The residue to watch on this target is a histidine at the start of a helix, with an arginine right behind it and another a helical turn further on. The helix therefore offers a binder positive charge as well as an aromatic ring.

The target is a DUF1273 domain-containing protein from Oscillospiraceae, and the binder is a nanobody. Structures and outcomes alike were computed, not measured, so experiments could disagree with anything below.

Target sequence: MREKTCCFTGHRVIPARSLPALAKELEQTLRRLIGAGVRYFGAGGALGFDTLAAETVLRLKGEYPGIRLILVLPCRDQTRGWREADVRRYRDILSRADKVVYTAERYSPGCMHRRNRHLVENSSVCVAYCTRETGGSAYTAQYARQRGLRLVLLGAGERPPSCAGGPSSL

Starting nanobody: QVQLQESGGGLVQAGGSLRLSCVASGRINDDYIMVWFRQAPGKERKFVAAISESDPLYAESVKGRFTISRDNAKNTVHLQMNSLKPEDTAVYYCHSEHEPTGAEYWGKGTQVTVSS

Predicted complex (target, then binder):
């Protein structure tokens, strides 16, 4: 199962200008992975890239009925403090997912890192939208690389080289 | 608002050791990713090590020689640097990100100089 599983990591905010190109690149990437035998797609439920990724998988299920969306969520109250529109989007994804895993019942410091570790450790491929050397997405992408996952980086024209090999510069 | 202050840098001979400390003015808990970067003169800043709640990550060039650790009760992060080499000479920066909000903080850096 791990060998047929892809996880996602990425920024919580996607610039509106970047969104059309990112969405197209993501879809093309997922089609390639499905063609290569990936069947399970794990998403973390966060705003931004996680949401885009989950929605893209759900749309592709119409064409590839054998693929599955697995939500791995840091806690049951992840949406605390979110705008109502974002909560509605989250609930729609939640209702359409094939499986939901909560790594904790309630929020506690560090729960998002534990959720990310669970995603990476149960996957063989990580698709990442990481445009800067710092941040949680850069950390998770680096973790995936060091755990031996195949790392697929999106947003090449926006990304400094440091996201791929470490945070230094360029 | 978190302010970060590094200490423990200095001059050391190759093969020696140093221990860097980073003290935060505000509480850091397991929602914070703590990172060490370094920047050699005239070079780009480079990742050295990071720690989330408990899992460390290391740049390949320092793996096995450096150890990152954190003590949330003391609001500190440490970088134990062993078997130092001249190519480790750099200003070392502490960096913090609060993952839920994305807020980022940088220290002012501490100089490490490794003589051959």
């Amino acid at each position: 199962m791990r060998e047929k599983t892809c996880c996602f990591t990425g920024h919580r905010v996607i610039p509106a200008r970047s969104l059309p190109a990112l969405a197209k690149e993501l879809e093309q990437t997922l089609r390639r992975l499905i063609g290569a035998g990936v069947r399970y797609f794990g998403a973390g439920g966060a705003l931004g890239f996680d949401t885009l990724a989950a929605e893209t998988v759900l749309r592709l299920k119409g064409e590839y009925p054998g693929i599955r969306l697995i939500l791995v969520l840091p806690c049951r109250d992840q949406t605390r403090g979110w705008r109502e529109a974002d909560v509605r989007r989250y609930r729609d994804i939640l209702s359409r997912a094939d499986k939901v895993v909560y790594t904790a019942e309630r929020y506690s410091p560090g729960c998002m890192h534990r959720r990310n570790r669970h995603l990476v450790e149960n996957s063989s491929v990580c698709v990442a939208y990481c445009t800067r050397e710092t941040g949680g997405s850069a950390y998770t992408a680096q973790y995936a690389r060091q755990r031996g996952l195949r790392l697929v980086l999106l947003g090449a024209g926006e990304r400094p080289p440091s996201c791929a090999g470490g945070p230094s510069s360029l | 608002q978190v302010q970060l202050q590094e200490s423990g840098g200095g001059l050391v001979q190759a093969g020696g050791s140093l221990r860097l400390s980073c003290v935060a003015s505000g509480r850091i808990n397991d929602d914070y990713i703590m990172v060490w970067f370094r920047q050699a003169p005239g070079k780009e800043r480079k990742f050295v090590a990071a720690i989330s709640e408990s899992d460390p990550l290391y740049a390949e060039s320092v793996k096995g020689r450096f150890t990152i650790s954190r003590d949330n009760a003391k609001n500190t992060v440490h970088l134990q640097m062993n078997s130092l080499k001249p190519e480790d000479t750099a200003v070392y920066y502490c960096h913090s990100e609060h993952e839920p909000t994305g807020a980022e903080y940088w220290g002012k850096g501490t100089q490490v100089t490794v003589s051959s």

Residue numbers run sequentially along each chain as shown, not in an antibody numbering scheme.

That histidine is H113, followed by R114 and R117. Around it lie the target's Y107–G110 loop, the R132–G135 loop, and a second helix carrying Y139, Q142, Y143 and Q146. In the starting model, the binder's CDR1 sat over the Y107–G110 loop, CDR2 lay across the two helices, and CDR3 reached toward R12, M112 and R132. "The template" below means the best design so far, and every mutant is compared with it.

### Trial 1: P100→L

According to the prediction, the P100→L mutant bound the target no differently from the template, which stayed as it was. P100, in the binder's CDR3, made a backbone H-bond to the target's R12. The leucine packed against Y107 and M112 instead. Elsewhere, E97 lost an H-bond to the backbone of G136, and D55 lost its packing on Y143. My inference is that the new hydrophobic contact was offset by those losses.

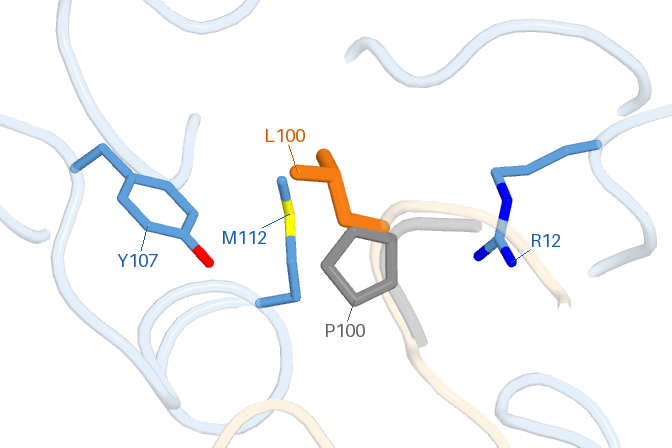
P100→L with the target's R12, Y107 and M112; the old side chain is gray, the new one orange and the target's residues blue. Only one of the repeated predictions is pictured each time, with dashes for its possible hydrogen bonds; only those that persist from model to model count as bonds in the text.

### Trial 2: Y58→R

Following Y58→R, binding to the target was predicted to be unaltered, and the template was kept. Y58 sits in CDR2, where its backbone H-bonded to the target's Q146. The arginine's backbone did the same. Since that contact doesn't depend on the side chain, swapping an aromatic ring for a positive charge probably mattered little. D55 lost its packing on Y143 here too.

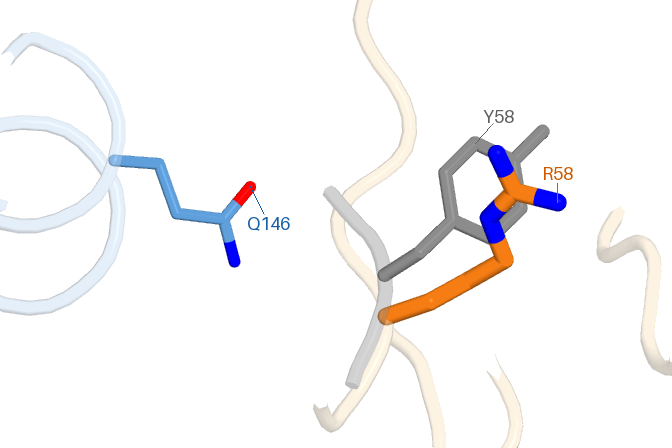
Y58→R in CDR2, shown with the target's Q146.

### Trial 3: D31→T + E99→Y

Here's my read on D31→T + E99→Y: probably a loss in affinity, as modelled, so the template stood. D31, in CDR1, had H-bonded to Y107 and to the backbone of G110 while packing on P109. E99, in CDR3, had packed on M112 and H113 and H-bonded to H113 and N116. Neither replacement settled into a position the model was sure of. Both mutations removed a negative charge, which may have hurt beside a basic helix, but this pair can't tell us which one did the damage.

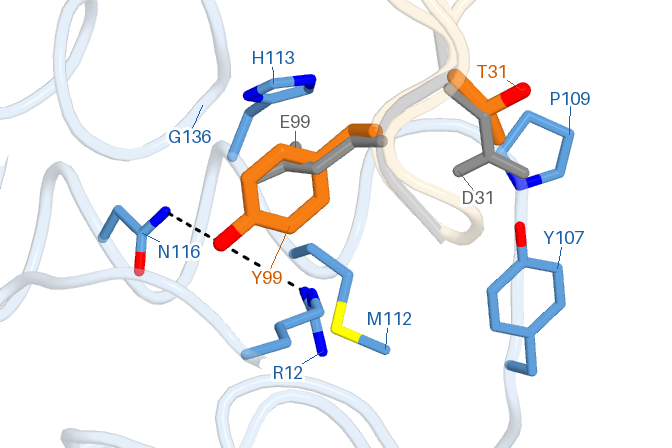
D31→T and E99→Y, with the target's R12, Y107, P109, M112, H113, N116 and G136.

### Trial 4: T101→K

If T101→K was engineered into this binder, the prediction was that the target would find it an unchanged partner. The template carried on. T101 is in CDR3 and had no steady contact with the target; neither did the lysine. Two CDR2 packing contacts dropped out, D55 on Y143 and L57 on Q146, without a predicted cost. The likely reason is simply that this side chain doesn't take part in the interface.

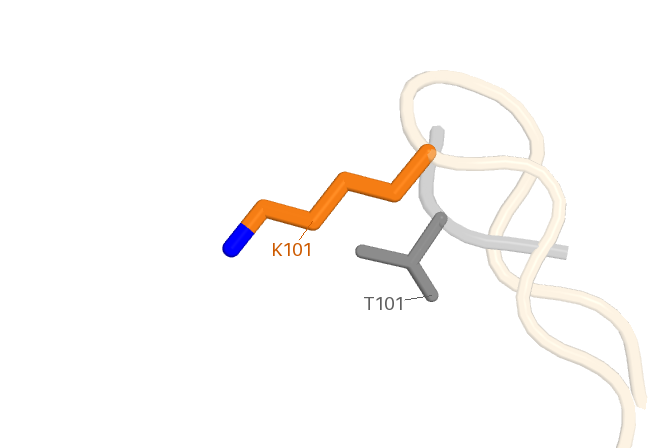
T101→K in CDR3, with no target residue close enough to be drawn.

### Trial 5: N29→L + D55→E

Engagement of the target by the N29→L + D55→E mutant was predicted to wane, and the template was retained. N29, in CDR1, had packed on P109. D55, in CDR2, had formed a salt bridge with R117, packed on Y143 and made a backbone H-bond to Y139. Neither new side chain was placed with confidence. Glutamate keeps the charge of aspartate but is longer, so the extra length may have been awkward at 55. The two effects weren't separated.

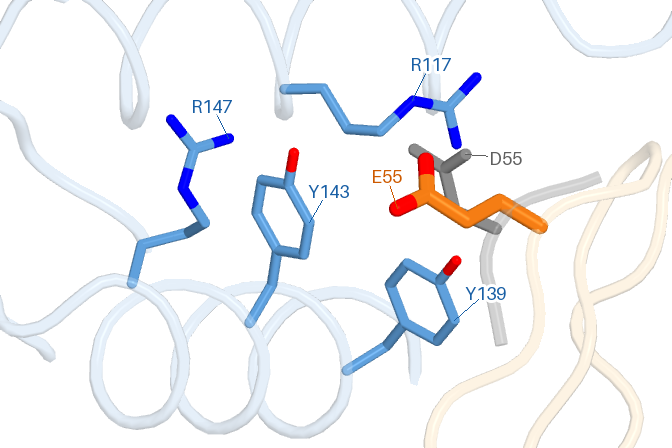
D55→E in CDR2, with the target's R117, Y139, Y143 and R147.

### Trial 6: G102→E

According to the prediction, the G102→E mutant bound the target better than the template, and it became the new one. The glycine, in CDR3, had touched nothing steadily. The glutamate packed on H11 and R12 and H-bonded to the backbone of R12. In CDR2, S52 gained an H-bond to R117, while E53 lost its salt bridge and packing with R114. I'd infer that an acidic side chain suited the neighborhood of the positively charged R12.

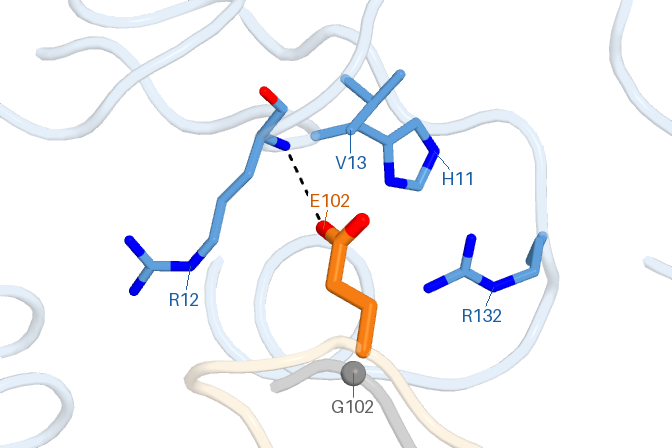
G102→E in CDR3, with the target's H11, R12, V13 and R132.

### Trial 7: S54→D

Following S54→D, binding to the target was predicted to be greatly enhanced. This mutation was carried forward alongside E102. Position 54 is in CDR2, and neither the serine nor the aspartate made a steady contact, so the contacts don't really explain the size of the gain. Its neighbors did shift: S52 exchanged H-bonds to R117 and Y139 for one to H113, E53 packed on H113, and I33 moved its packing from H113 to G135. One possibility is that the added negative charge helped at a distance, near a basic helix.

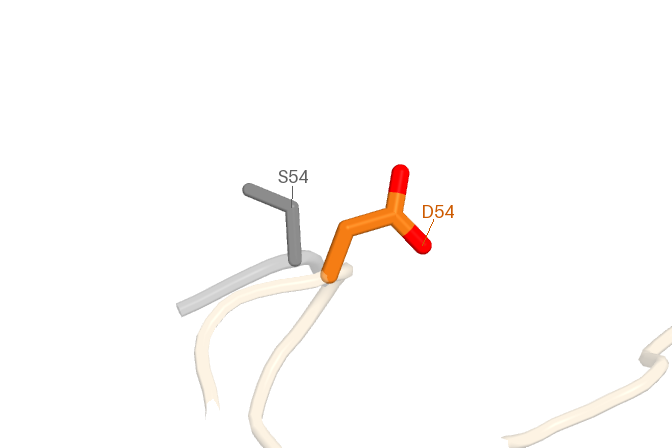
S54→D in CDR2, with no target residue close enough to be drawn.

### Trial 8: L57→R

Here's my read on L57→R: probably a large loss in affinity, by the model's reckoning. The template didn't change. L57, in CDR2, packed on Y139, Q142 and Y143. The arginine still packed on both tyrosines and gained an H-bond to Q146, and E53 picked up a salt bridge with R117. Against that, D55 lost its packing on H113 and R117, and E53 lost its packing on H113. A charged side chain probably fit poorly where a greasy one had rested against two aromatic rings.

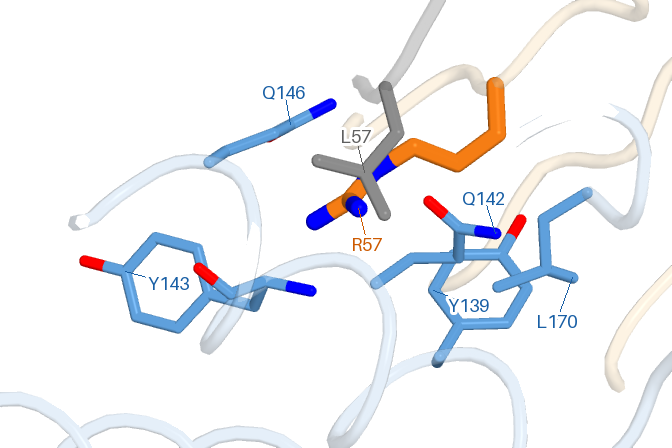
L57→R in CDR2, with the target's Y139, Q142, Y143, Q146 and L170.

### Trial 9: A50→G

Engagement of the target by the A50→G mutant was predicted to persist unchanged, so the template remained in place. A50, in CDR2, packed on Y139, and the glycine kept only a trace of that contact. S52 gained a backbone H-bond to Y139, L57 packed on Q146 and W106 on T134, while I33 lost G135 and P100 lost its backbone H-bond to R12. The small methyl group was probably a minor contributor.

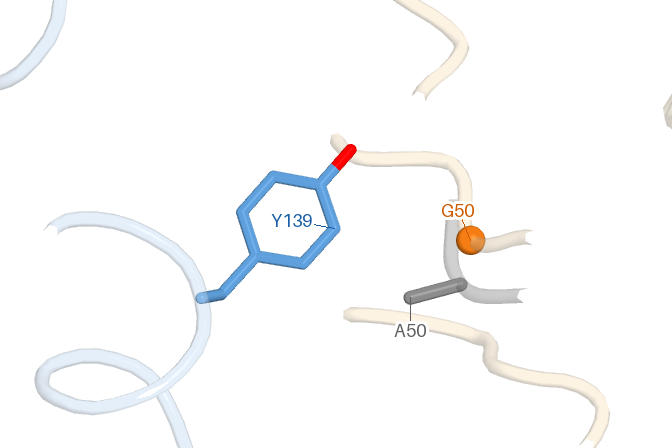
A50→G in CDR2, with the target's Y139.

### Trial 10: E99→D

If E99→D was engineered into this binder, the prediction was that the target would find it a looser partner. The template was left alone. In this template E99 H-bonded to N116 and packed on G136. The aspartate lost both, but formed a salt bridge and a backbone H-bond with R12. The charge was the same, so the shorter reach is the likelier problem: the new salt bridge didn't make up for it.

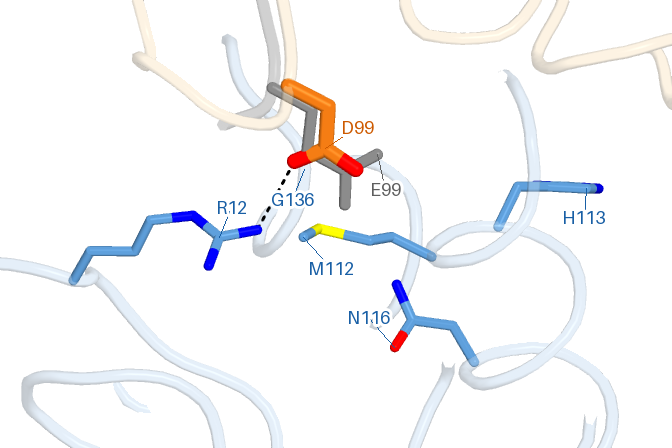
E99→D in CDR3, with the target's R12, M112, H113, N116 and G136.

### Trial 11: D30→S + D31→T

According to the prediction, the D30→S + D31→T mutant bound the target far worse than the template, which was kept. Both residues are in CDR1. D30 had packed on P109, and D31 had packed there too while H-bonding to Y107 and to the backbone of G110. The model couldn't place either replacement reliably. Losing two negative charges may have been costly, though the pair doesn't say how the cost was shared.

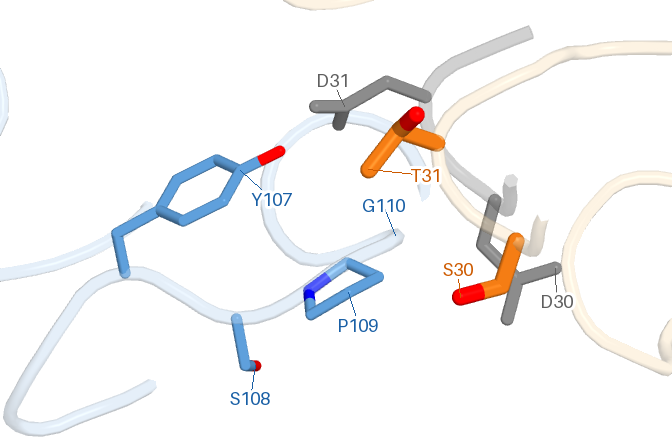
D30→S and D31→T in CDR1, with the target's Y107, S108, P109 and G110.

### Trial 12: D31→R

Following D31→R, binding to the target was predicted to be greatly reduced, and the template stood. This time position 31 was changed alone. Its H-bonds to Y107 and the G110 backbone, and its packing on P109, had no dependable replacement from the arginine. Reversing the charge close to a basic helix is a plausible reason.

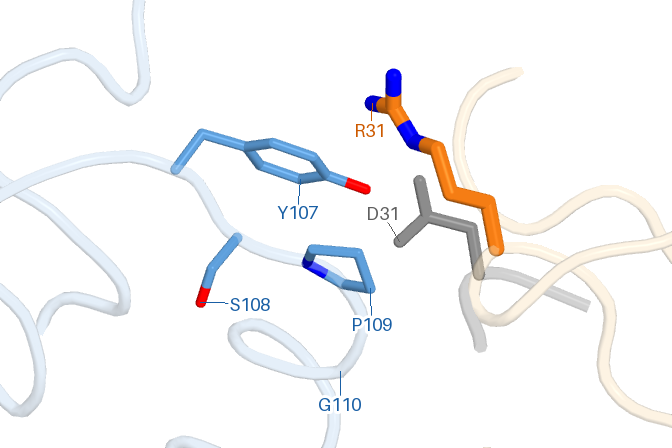
D31→R in CDR1, with the target's Y107, S108, P109 and G110.

### Trial 13: L57→S + E102→D

Here's my read on L57→S + E102→D: probably a large loss in affinity, again as predicted. The template was unchanged. L57 had packed on Y139, Q142 and Y143; E102 had packed on R12 and H-bonded to its backbone. Neither new side chain had a trustworthy position. Serine is small and polar, so lost hydrophobic packing at 57 is a reasonable suspect, but the shorter acid at 102 changed at the same time.

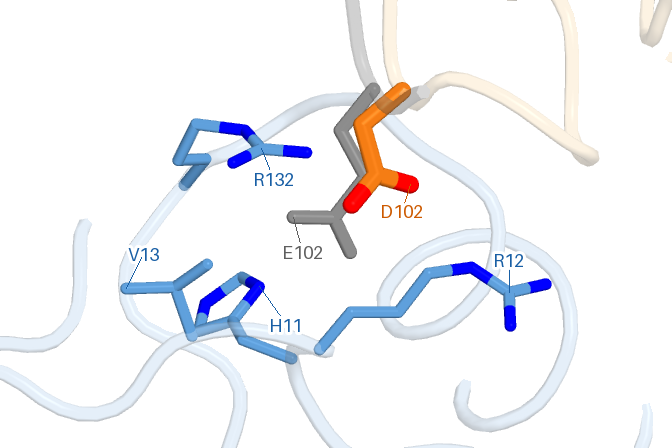
E102→D in CDR3, with the target's H11, R12, V13 and R132.

### Trial 14: I33→V + H95→W

Engagement of the target by the I33→V + H95→W mutant was predicted to wane, so the template continued. I33, in CDR1, packed on G135 and Y139; the valine kept only G135. H95, in CDR3, packed on T134, and the tryptophan added G135. E104 lost its H-bond to T134. The smaller valine giving up Y139 may be part of the story, but the two mutations weren't tested apart.

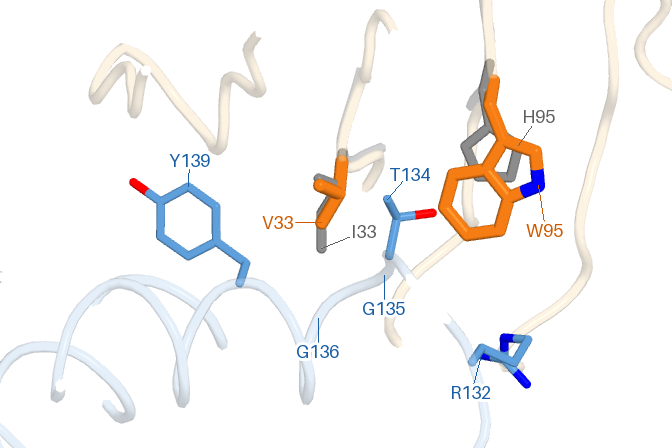
I33→V and H95→W, with the target's R132, T134, G135, G136 and Y139.

### Trial 15: S52→Y + E97→T

If S52→Y + E97→T was engineered into this binder, the prediction was that the target would find it a much tighter partner. Both mutations entered the template. S52, in CDR2, had packed on H113 and Y139 and H-bonded to H113; the tyrosine kept the packing without the H-bond. E97, in CDR3, gave up a salt bridge with R132 and an H-bond to the G136 backbone, and the threonine just packed on G135. A larger aromatic side chain against H113 and Y139 is my best guess at the benefit, but the pair was never split.

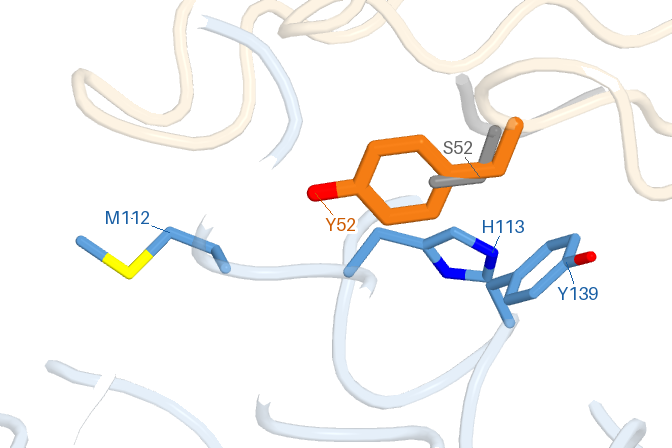
S52→Y in CDR2, with the target's M112, H113 and Y139.

### Trial 16: D31→I

According to the prediction, the D31→I mutant bound the target far worse than the template, which was retained. The isoleucine made no steady contact. Nearby, N29 lost P109 and I33 lost G135, and in CDR3 E99 lost a salt bridge with R12. Isoleucine's side chain can't form H-bonds or carry charge, which probably explains much of the loss.

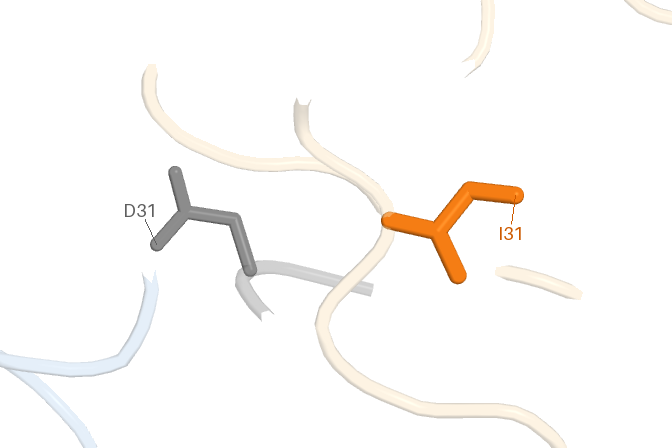
D31→I in CDR1, with the old binder laid onto the new pose and no target residue close enough to be drawn.

### Trial 17: E102→G

Following E102→G, binding to the target was predicted to be unaltered, and the template kept its glutamate. This put back the starting residue. By now E102 only packed on R12, having lost its H-bond there. With glycine in place, E99 gained a backbone H-bond to R12 and a side-chain H-bond to the backbone of G136. Those may have covered for the missing glutamate.

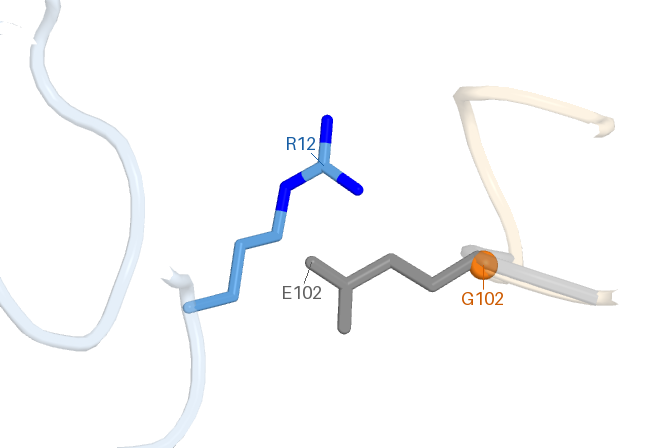
E102→G in CDR3, with the target's R12.

### Trial 18: A59→V

Here's my read on A59→V: probably no real difference, on the model's evidence, and the template stayed put. Position 59, in CDR2, made no steady contact as alanine or valine. T97 gained an H-bond to the backbone of G135, with no predicted benefit. A slightly larger hydrophobic side chain outside the contact area probably had little to act on.

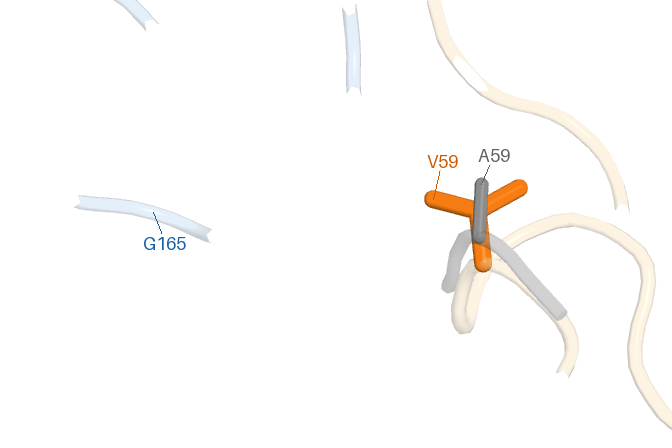
A59→V in CDR2, with the target's G165.

The best design overall was therefore the template from trial 15, carrying G102→E, S54→D, S52→Y and E97→T. It was predicted to bind far better than the starting nanobody.

Final nanobody: QVQLQESGGGLVQAGGSLRLSCVASGRINDDYIMVWFRQAPGKERKFVAAIYEDDPLYAESVKGRFTISRDNAKNTVHLQMNSLKPEDTAVYYCHSTHEPTEAEYWGKGTQVTVSS

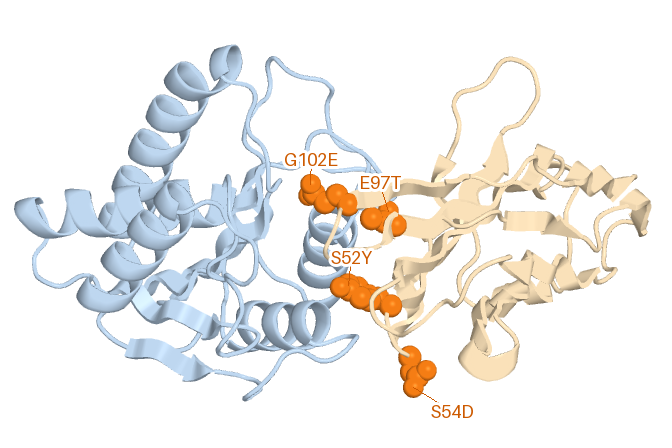
The whole final complex, with the target in pale blue, the binder in pale orange and the side chains that differ from the start as orange spheres.

### What this target wants from a binder

The predictions most clearly favor aspartate at binder position 31, over the target's Y107–G110 loop. Arginine and isoleucine each did far worse there alone, and threonine appeared only in losing pairs. Keep leucine at 57, against Y139, Q142 and Y143: arginine was strongly disfavored, and serine fell in a pair.

Acidic side chains suited the surroundings of H113, R114, R117 and R12, but placement mattered. Aspartate at 54 helped greatly without touching the target. Glutamate at 99 beat aspartate. Aspartate at 55 looks worth keeping, although its glutamate variant was tested only alongside N29→L. Glutamate at 102 helped early and was dispensable later, so its value depends on the rest of the design.

Tyrosine at 52 with threonine at 97 was strongly favored as a pair; the aromatic packing on H113 and Y139 is the likelier source, not a proven one. It also shows that the salt bridge from 97 to R132 could be given up. Isoleucine at 33 and histidine at 95 are the safer choices, with the same caution about paired mutations.

Positions 58, 59, 100 and 101 tolerated the single changes tested, as did alanine to glycine at 50. What to avoid is losing the acid at 31, putting charge at 57, or assuming that one new contact will pay for those it displaces.